Researcher: The target is nitrous oxide reductase from Bacteroidota, possibly just one domain of it: MKKLKTLKQLFIFSVAAFLLSCQAEPEKINFGEDHCDFCKMSIVDPKFGAELVSDKGRVFKFDAVECMIPFMNENKETNFEYVLVIAFDQPEELVAVDQLTFAHSESYKSPMGANIAAFRDKDKVVDNAHLMDWDKLKQKRMQKH

The starting design is a 90-residue minibinder: NLLKMFKHYGSAEGFALLLLDQVQRQYEEAKEDPKNFEKIKKQLKNQLKDMESKFKELKELEKAGELSEENKEGIPVFEKAVEEVRELLQ

Predicted structure:
Amino acid sequence: MKKLKTLKQLFIFSVAAFLLSCQAEPEKINFGEDHCDFCKMSIVDPKFGAELVSDKGRVFKFDAVECMIPFMNENKETNFEYVLVIAFDQPEELVAVDQLTFAHSESYKSPMGANIAAFRDKDKVVDNAHLMDWDKLKQKRMQKH
Amino acid sequence: NLLKMFKHYGSAEGFALLLLDQVQRQYEEAKEDPKNFEKIKKQLKNQLKDMESKFKELKELEKAGELSEENKEGIPVFEKAVEEVRELLQ
Repeated sequence: MKKLKTLKQLFIFSVAAFLLSCQAEPEKINFGEDHCDFCKMSIVDPKFGAELVSDKGRVFKFDAVECMIPFMNENKETNFEYVLVIAFDQPEELVAVDQLTFAHSESYKSPMGANIAAFRDKDKVVDNAHLMDWDKLKQKRMQKH
Repeated sequence: NLLKMFKHYGSAEGFALLLLDQVQRQYEEAKEDPKNFEKIKKQLKNQLKDMESKFKELKELEKAGELSEENKEGIPVFEKAVEEVRELLQ
């Protein structure tokens, strides 16, 4: 009885420790070393980049939002706890997409050619850019076949 | 899968030209940041290694008969893009 109780407590503690170690959390992008999980090229431009963190703690890194969105479309059943994009106006810094304005302009030469840059301060966007929030950008790009 | 990338970016040519353009722009920006130039150049050399690996894979797909005519026509463009990046980063 005491011996069996101790084994159950050890098992419960081991399971609890495992669950604590599986917490989802963002990672920094290591430019030049990390690879895009969609196009498989090195992530090199610190003004662009994106990251997904699943609710199971998997981290996926991208060289631009135009690689992240098609990856999300291929993984519609995955719940992403964090959806992050590098702010063009604060290079290297990953920001939650709901805090960003997305600007399309030929002035923003993005890594894979969508020419979309994310801004924390929309007043820094070039004059003729088309502005979108995240929901609009995702809807527009996920509707393209 | 490399063929998936060609489909998404239009072609092997389209993919190669995007990669070349990215490296060229990053290199020009690095020249304006002398403090970080050598670090950024080293990072771009890793991009070159990736481009070389993708070109090797493209050639293996050609040998296997798995390329469309459009993607076969992209081979010289991809090769030249690799050569231009290699020359830039010497």

How does it sit on the target?

Modeller: All the structures and outcomes here come from computation, not from experiment. Three binder helices meet a surface made mostly of loops. On helix 1, Met5 and His8 lie against target Phe38, and Lys4 forms a salt bridge with target Glu74. On helix 2, Phe15, Leu18 and Leu19 gather around target Met112, with Phe15 and Leu19 also reaching target Met41. Further along, Gln22 touches target Val44 and Pro111, and Glu29 pairs with target Lys47. Helix 3 supplies hydrogen bonds, including those from Asp50 to target His35 and Ser42.

Researcher: Does predicted binding rise after changing Leu18 to Met on helix 2?

Modeller: No, it falls sharply. Either side chain touches target Met112, and binder Lys54 even gains a hydrogen bond to the backbone of target Cys39. The contacts don't explain the loss, though flexible methionine may fill the space less snugly than leucine.

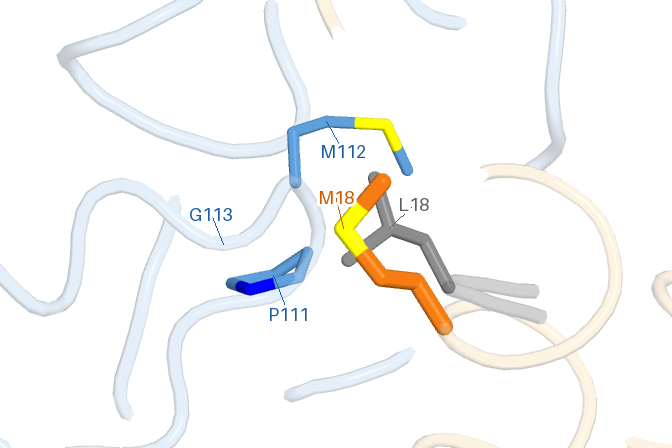
Leu18 to Met beside target Pro111, Met112 and Gly113, with the old side chain gray, the new one orange and target residues blue. Only one of the repeated predictions is pictured each time, with dashes for its possible hydrogen bonds; the description keeps to bonds found in a majority of the models.

Researcher: Does the Leu19 to Asp variant, one position along, gain or lose affinity?

Modeller: It loses a great deal of predicted affinity. Leucine rests against target Met41 and Met112, whereas the aspartate variant cannot be placed reliably. A charge is probably costly to bury between those greasy side chains.

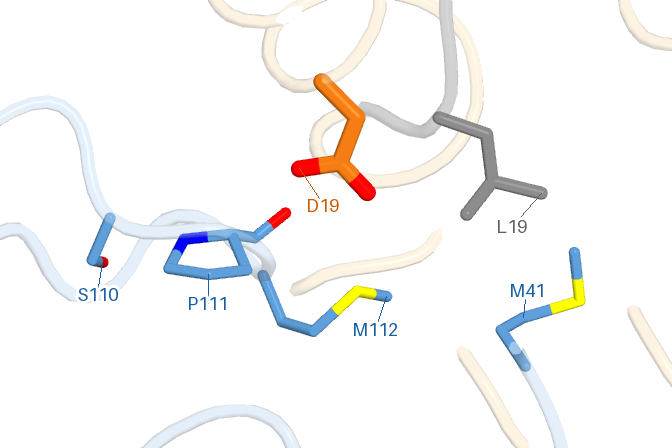
Leu19 to Asp near target Met41 and Met112, with the variant laid onto the earlier design's pose.

Researcher: Is binding gained or reduced with Leu18 to Ile, Leu19 to Phe, Gln22 to Tyr and Glu29 to Trp, all on helix 2?

Modeller: Greatly reduced, in the prediction. Ile18 still touches target Met112, but Phe19 reaches only target Met41. Tyr22 keeps target Pro111 and trades target Val44 for a hydrogen bond to the backbone of target Ser42. Trp29 leans on target Lys47 but cannot replace the salt bridge. Binder Asn46 also loses its hydrogen bond to target Gly32. The added rings may crowd the interface, but no single substitution can be blamed.

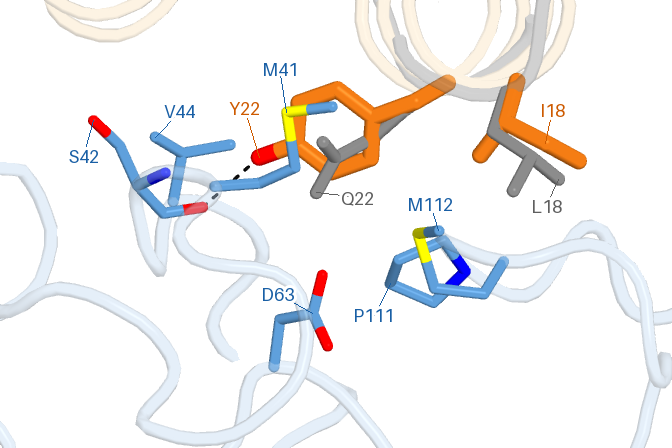
Gln22 to Tyr and Leu18 to Ile near target Ser42, Pro111 and Met112, with the old binder laid onto the new pose.

Researcher: Would Phe15 to Met, on helix 2, likely compromise the binder's hold?

Modeller: Yes, the hold is expected to weaken. The ring touches target Met41 and Met112, while methionine finds no lasting partner, so the loss probably reflects less cover over that hydrophobic patch.

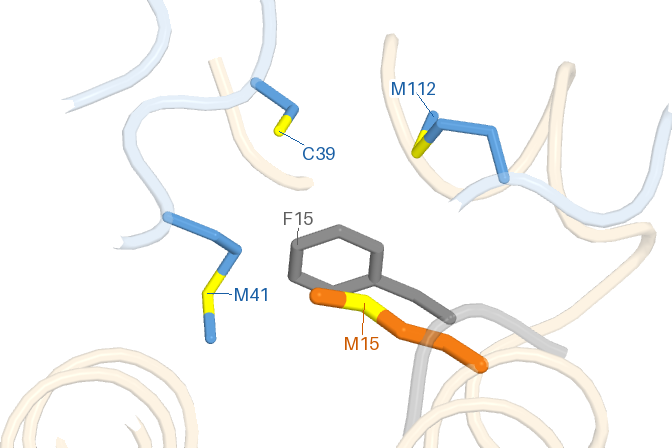
Phe15 to Met with target Cys39, Met41 and Met112.

Researcher: Predict the consequence of Gln26 to Ile, also on helix 2, for target engagement.

Modeller: Much stronger engagement is predicted, making this the best design so far. Glutamine touches target Asp45; isoleucine keeps that contact and adds target Val44, a natural partner for a branched hydrocarbon. Binder Lys4 now reaches target Phe38, and binder Gln47 meets target Met41 and hydrogen bonds to the backbone of target Ser42. The benefit may therefore come partly from how the whole binder settles. Ile26 is carried forward.

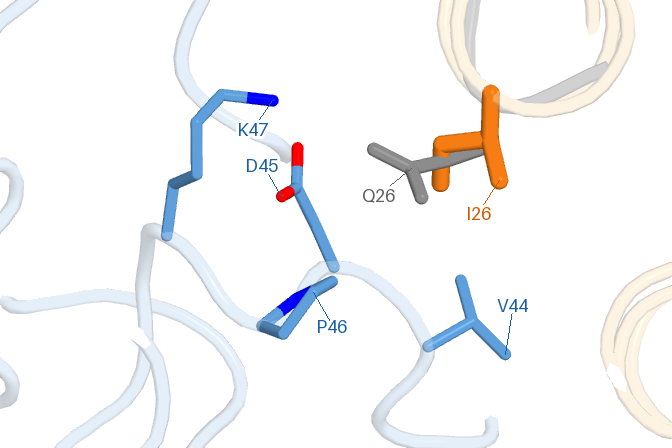
Gln26 to Ile beside target Val44, Asp45, Pro46 and Lys47.

Researcher: Does a variant with Lys4 to His, Tyr9 to Leu, Gln22 to Trp and Gln47 to Asp retain, exceed or fall short of that design's binding?

Modeller: Its computed binding falls far short. On helix 1, His4 replaces the salt bridge to target Glu74 with a hydrogen bond, and Leu9 leaves target Met112 for target Phe38 and Cys67. Trp22 keeps its predecessor's partners, as does Asp47 on helix 3, which adds a hydrogen bond to target Ser42. Binder Phe15 loses both target methionines. Uncovering target Met112 may matter, but these effects can't be separated.

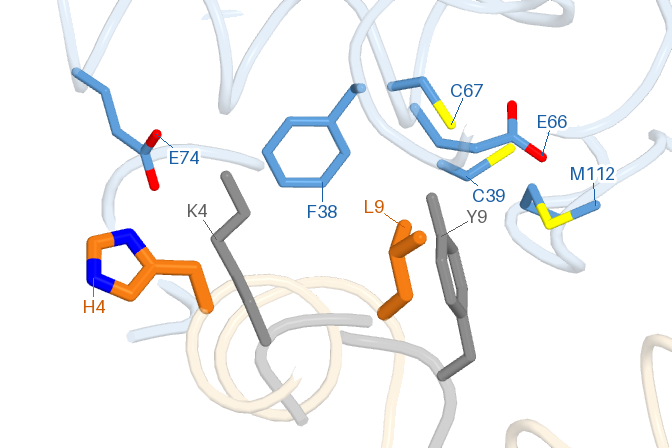
Tyr9 to Leu and Lys4 to His with target Phe38, Cys67, Glu74 and Met112.

Researcher: Does binding rise after Gln43 to Tyr on helix 3?

Modeller: No, modelled binding drops steeply. Tyrosine stays against target Phe31 and Gly32 and adds target Val44, but gives up glutamine's hydrogen bond to the Phe31 backbone. Binder Lys4 also leaves target Phe38. Those losses may outweigh the new contacts, which include a salt bridge from binder Lys39 to target Glu92.

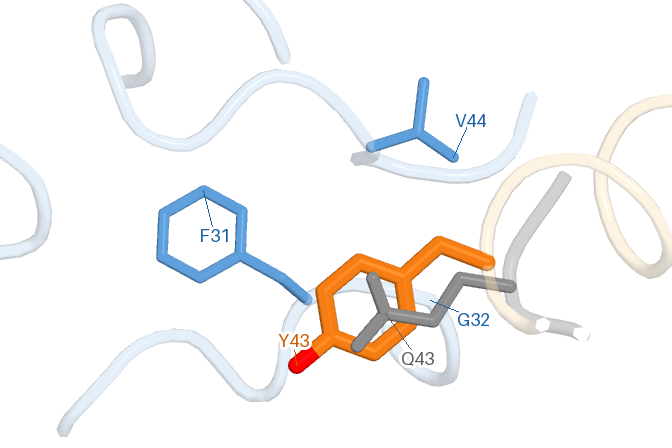
Gln43 to Tyr beside target Phe31, Gly32 and Val44.

Researcher: Tell me whether the Glu38 to Lys variant gains or loses affinity.

Modeller: Neither; predicted affinity is about the same. This helix 3 position has no stable contact with the target in either form, which probably explains why reversing its charge matters little. Glu38 stays.

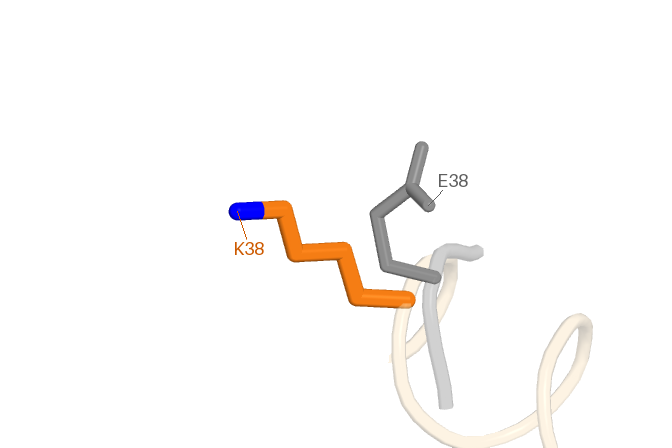
Glu38 to Lys, with no target residue close enough to be drawn.

Researcher: Is binding gained or reduced with Gln22 to Met on helix 2?

Modeller: Reduced, by prediction. Methionine keeps target Pro111 but loses target Val44, as does binder Ile26. Binder Glu29 also comes close to the like charge of target Asp45. These changes may outweigh a new hydrogen bond from binder Arg25 to the backbone of target Ser110.

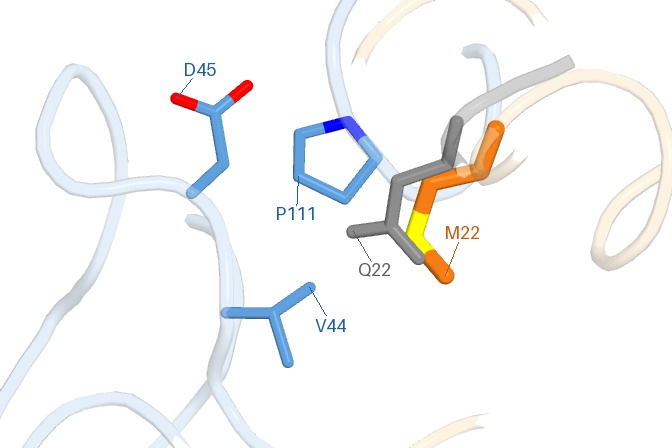
Gln22 to Met with target Val44, Asp45 and Pro111.

Researcher: Would Lys54 to Asp, on helix 3, likely compromise the hold?

Modeller: Yes, severe weakening is predicted. Lysine lies against target Met41, while the variant has no dependable bound arrangement. Lysine's long hydrocarbon stem probably suits that methionine in a way that short, charged aspartate cannot.

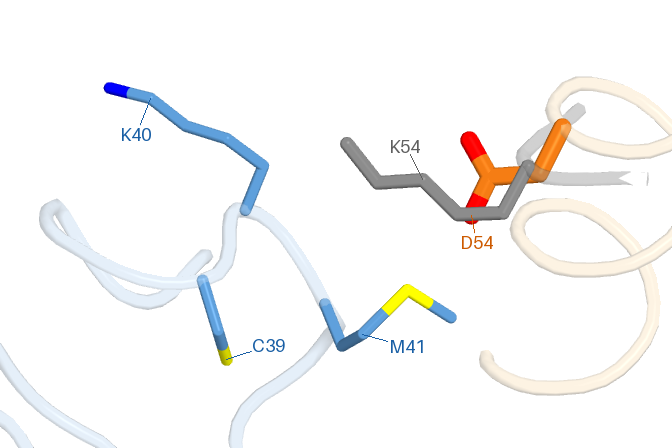
Lys54 to Asp near target Cys39, Lys40 and Met41.

Researcher: What does Leu19 to Glu mean for target engagement?

Modeller: Much weaker engagement is expected. Leucine touches target Met41 in the best design so far, and with glutamate the binder's placement becomes uncertain. Both acidic residues fare badly here, suggesting that extra reach doesn't make a charge acceptable.

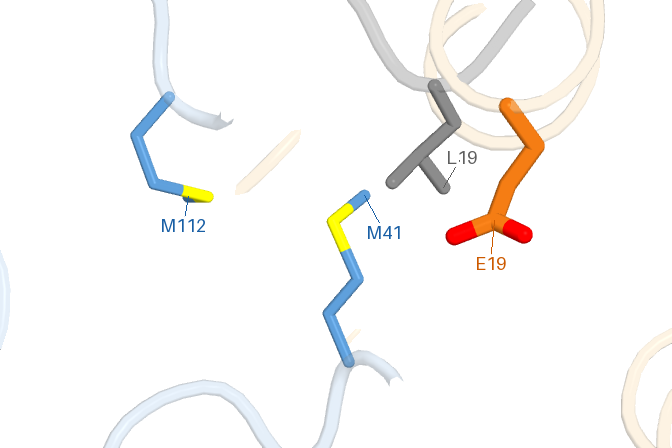
Leu19 to Glu near target Met41 and Met112.

Researcher: Does combining Ile26 to Glu, Gln47 to Glu, Asp50 to Tyr and Lys54 to Ile retain, exceed or fall short of the best design so far?

Modeller: It falls far short in predicted binding, with no trustworthy placement from which to read new contacts. The old residues cover target Met41, Val44 and Asp45, and binder Asp50 hydrogen bonds to target His35 and Ser42. Disrupting those bonds, or putting an acid near target Asp45, could each contribute.

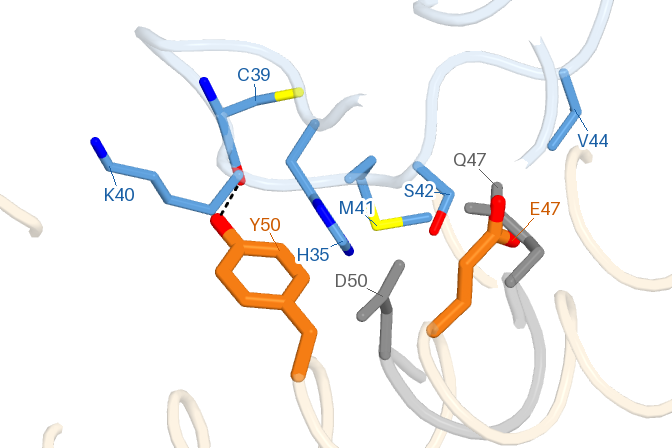
Asp50 to Tyr and Gln47 to Glu with target His35, Met41, Ser42 and Val44.

Researcher: Does binding rise after Ala16 to Ser, Gln22 to Met, Gln43 to Tyr and Lys54 to Met together?

Modeller: Yes, predicted binding rises, and all four join Ile26 in the best design so far. On helix 2, Ser16, like alanine, has no lasting target contact, while Met22 leaves target Val44 and lies against target Met41, Pro111 and Met112. On helix 3, Tyr43 again trades its hydrogen bond for contact with target Val44, and Met54 touches target Lys40 as well as Met41. Broader hydrophobic cover is a plausible reason. Yet Met22 and Tyr43 each lose ground alone, and Ser16 and Met54 have no separate comparison, so the credit belongs to the combination.

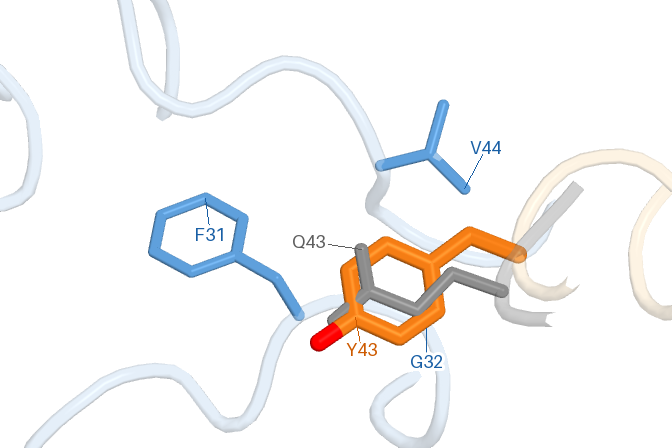
Gln43 to Tyr with target Phe31, Gly32 and Val44.

Researcher: From there, does the Leu18 to His variant gain or lose affinity?

Modeller: It loses heavily in computed affinity. Histidine exchanges leucine's contact with target Met112 for a hydrogen bond to the backbone of target Pro111. Meanwhile binder Met5 and His8 both lose target Phe38. Since methionine also fares badly here, leucine's shape may matter along with its hydrophobicity.

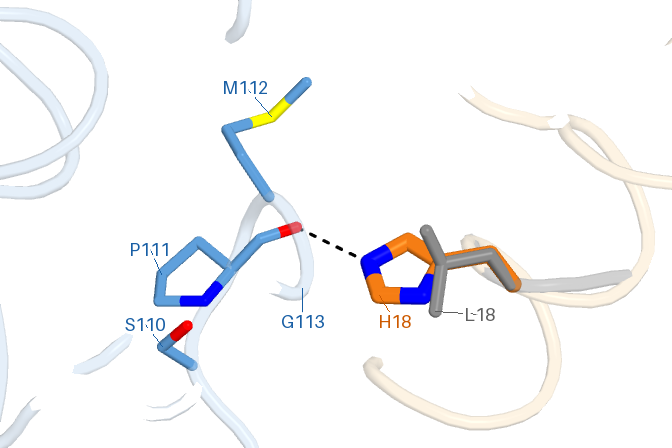
Leu18 to His near target Pro111 and Met112, with the old binder laid onto the new pose.

Researcher: Is binding gained or reduced with Met5 to Arg and Tyr9 to Leu on helix 1, plus Leu19 to Val and Glu29 to Tyr on helix 2?

Modeller: Sharply reduced, as modelled. Arg5 keeps target Phe38 and Cys39 and adds a hydrogen bond to the Phe38 backbone. However, Leu9 and Val19 both lose target Met112, Val19 only grazes target Met41, and Tyr29 gives up the salt bridge to target Lys47. Binder Met22 loses both target methionines too. Thinner cover of that patch is a likely contributor, though no substitution is isolated.

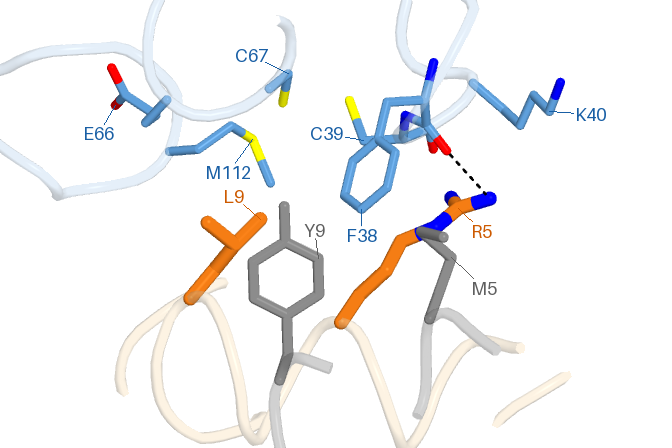
Met5 to Arg and Tyr9 to Leu with target Phe38, Cys39, Cys67 and Met112.

Researcher: Would Ile26 to Gln, restoring the starting residue, likely compromise the hold?

Modeller: Unlikely; the hold is predicted to tighten, and Gln26 is kept. Both side chains touch target Val44, so the contacts don't explain the gain. Isoleucine's advantage in the starting design apparently depends on its surroundings, which now include Met22 a helical turn away.

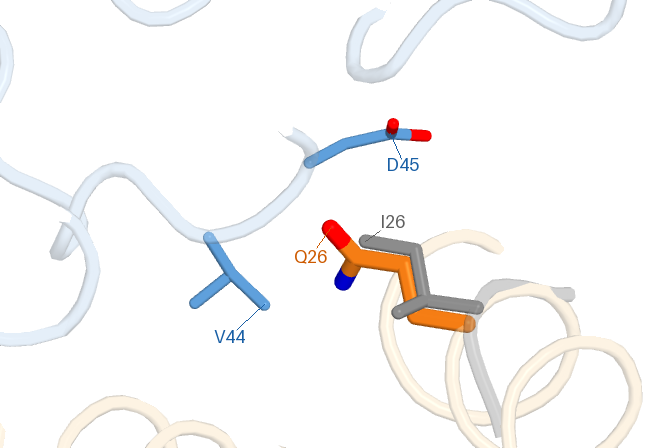
Ile26 to Gln beside target Val44 and Asp45.

Researcher: Which design is best overall?

Modeller: The one carrying Ala16 to Ser, Gln22 to Met, Gln43 to Tyr and Lys54 to Met: NLLKMFKHYGSAEGFSLLLLDMVQRQYEEAKEDPKNFEKIKKYLKNQLKDMESMFKELKELEKAGELSEENKEGIPVFEKAVEEVRELLQ

Its predicted binding is far better than the starting design's, and its interface is modelled with confidence.

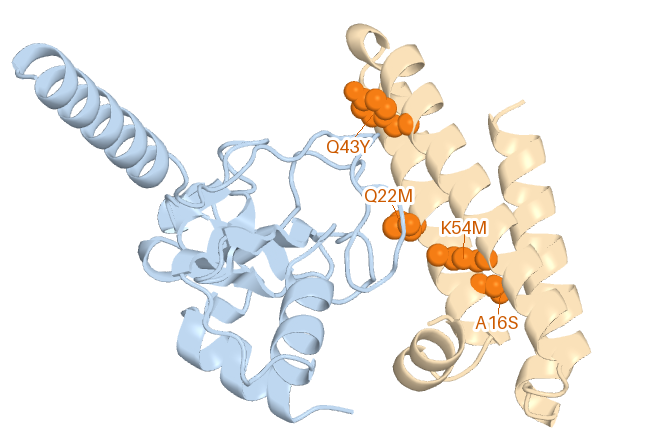
The whole final complex, with the target pale blue, the binder pale orange and side chains that differ from the start as orange spheres.

Researcher: What does this target want from a binder?

Modeller: The predictions favor hydrophobic cover over target Met41 and Met112. That means leucine at binder positions 18 and 19, supported by Tyr9, with Met22 and Met54 favored as a set with Ser16 and Tyr43. Phenylalanine beats methionine at position 15 in the starting design, although it makes no steady contact in the final one.

Around that patch, the favored design keeps Met5 and His8 against target Phe38, salt bridges from Lys4 to target Glu74 and from Glu29 to target Lys47, and hydrogen bonds from Arg25, Asn46, Gln47 and Asp50 to the target's loops. None of these is examined by a lone substitution.

The predictions argue against acids at binder positions 19 and 54, and against trading hydrophobic contact at position 18 for a hydrogen bond. Binder positions 22, 26 and 43, near target Val44, are best judged together, because a side chain's effect alone can be a poor guide to its effect in combination.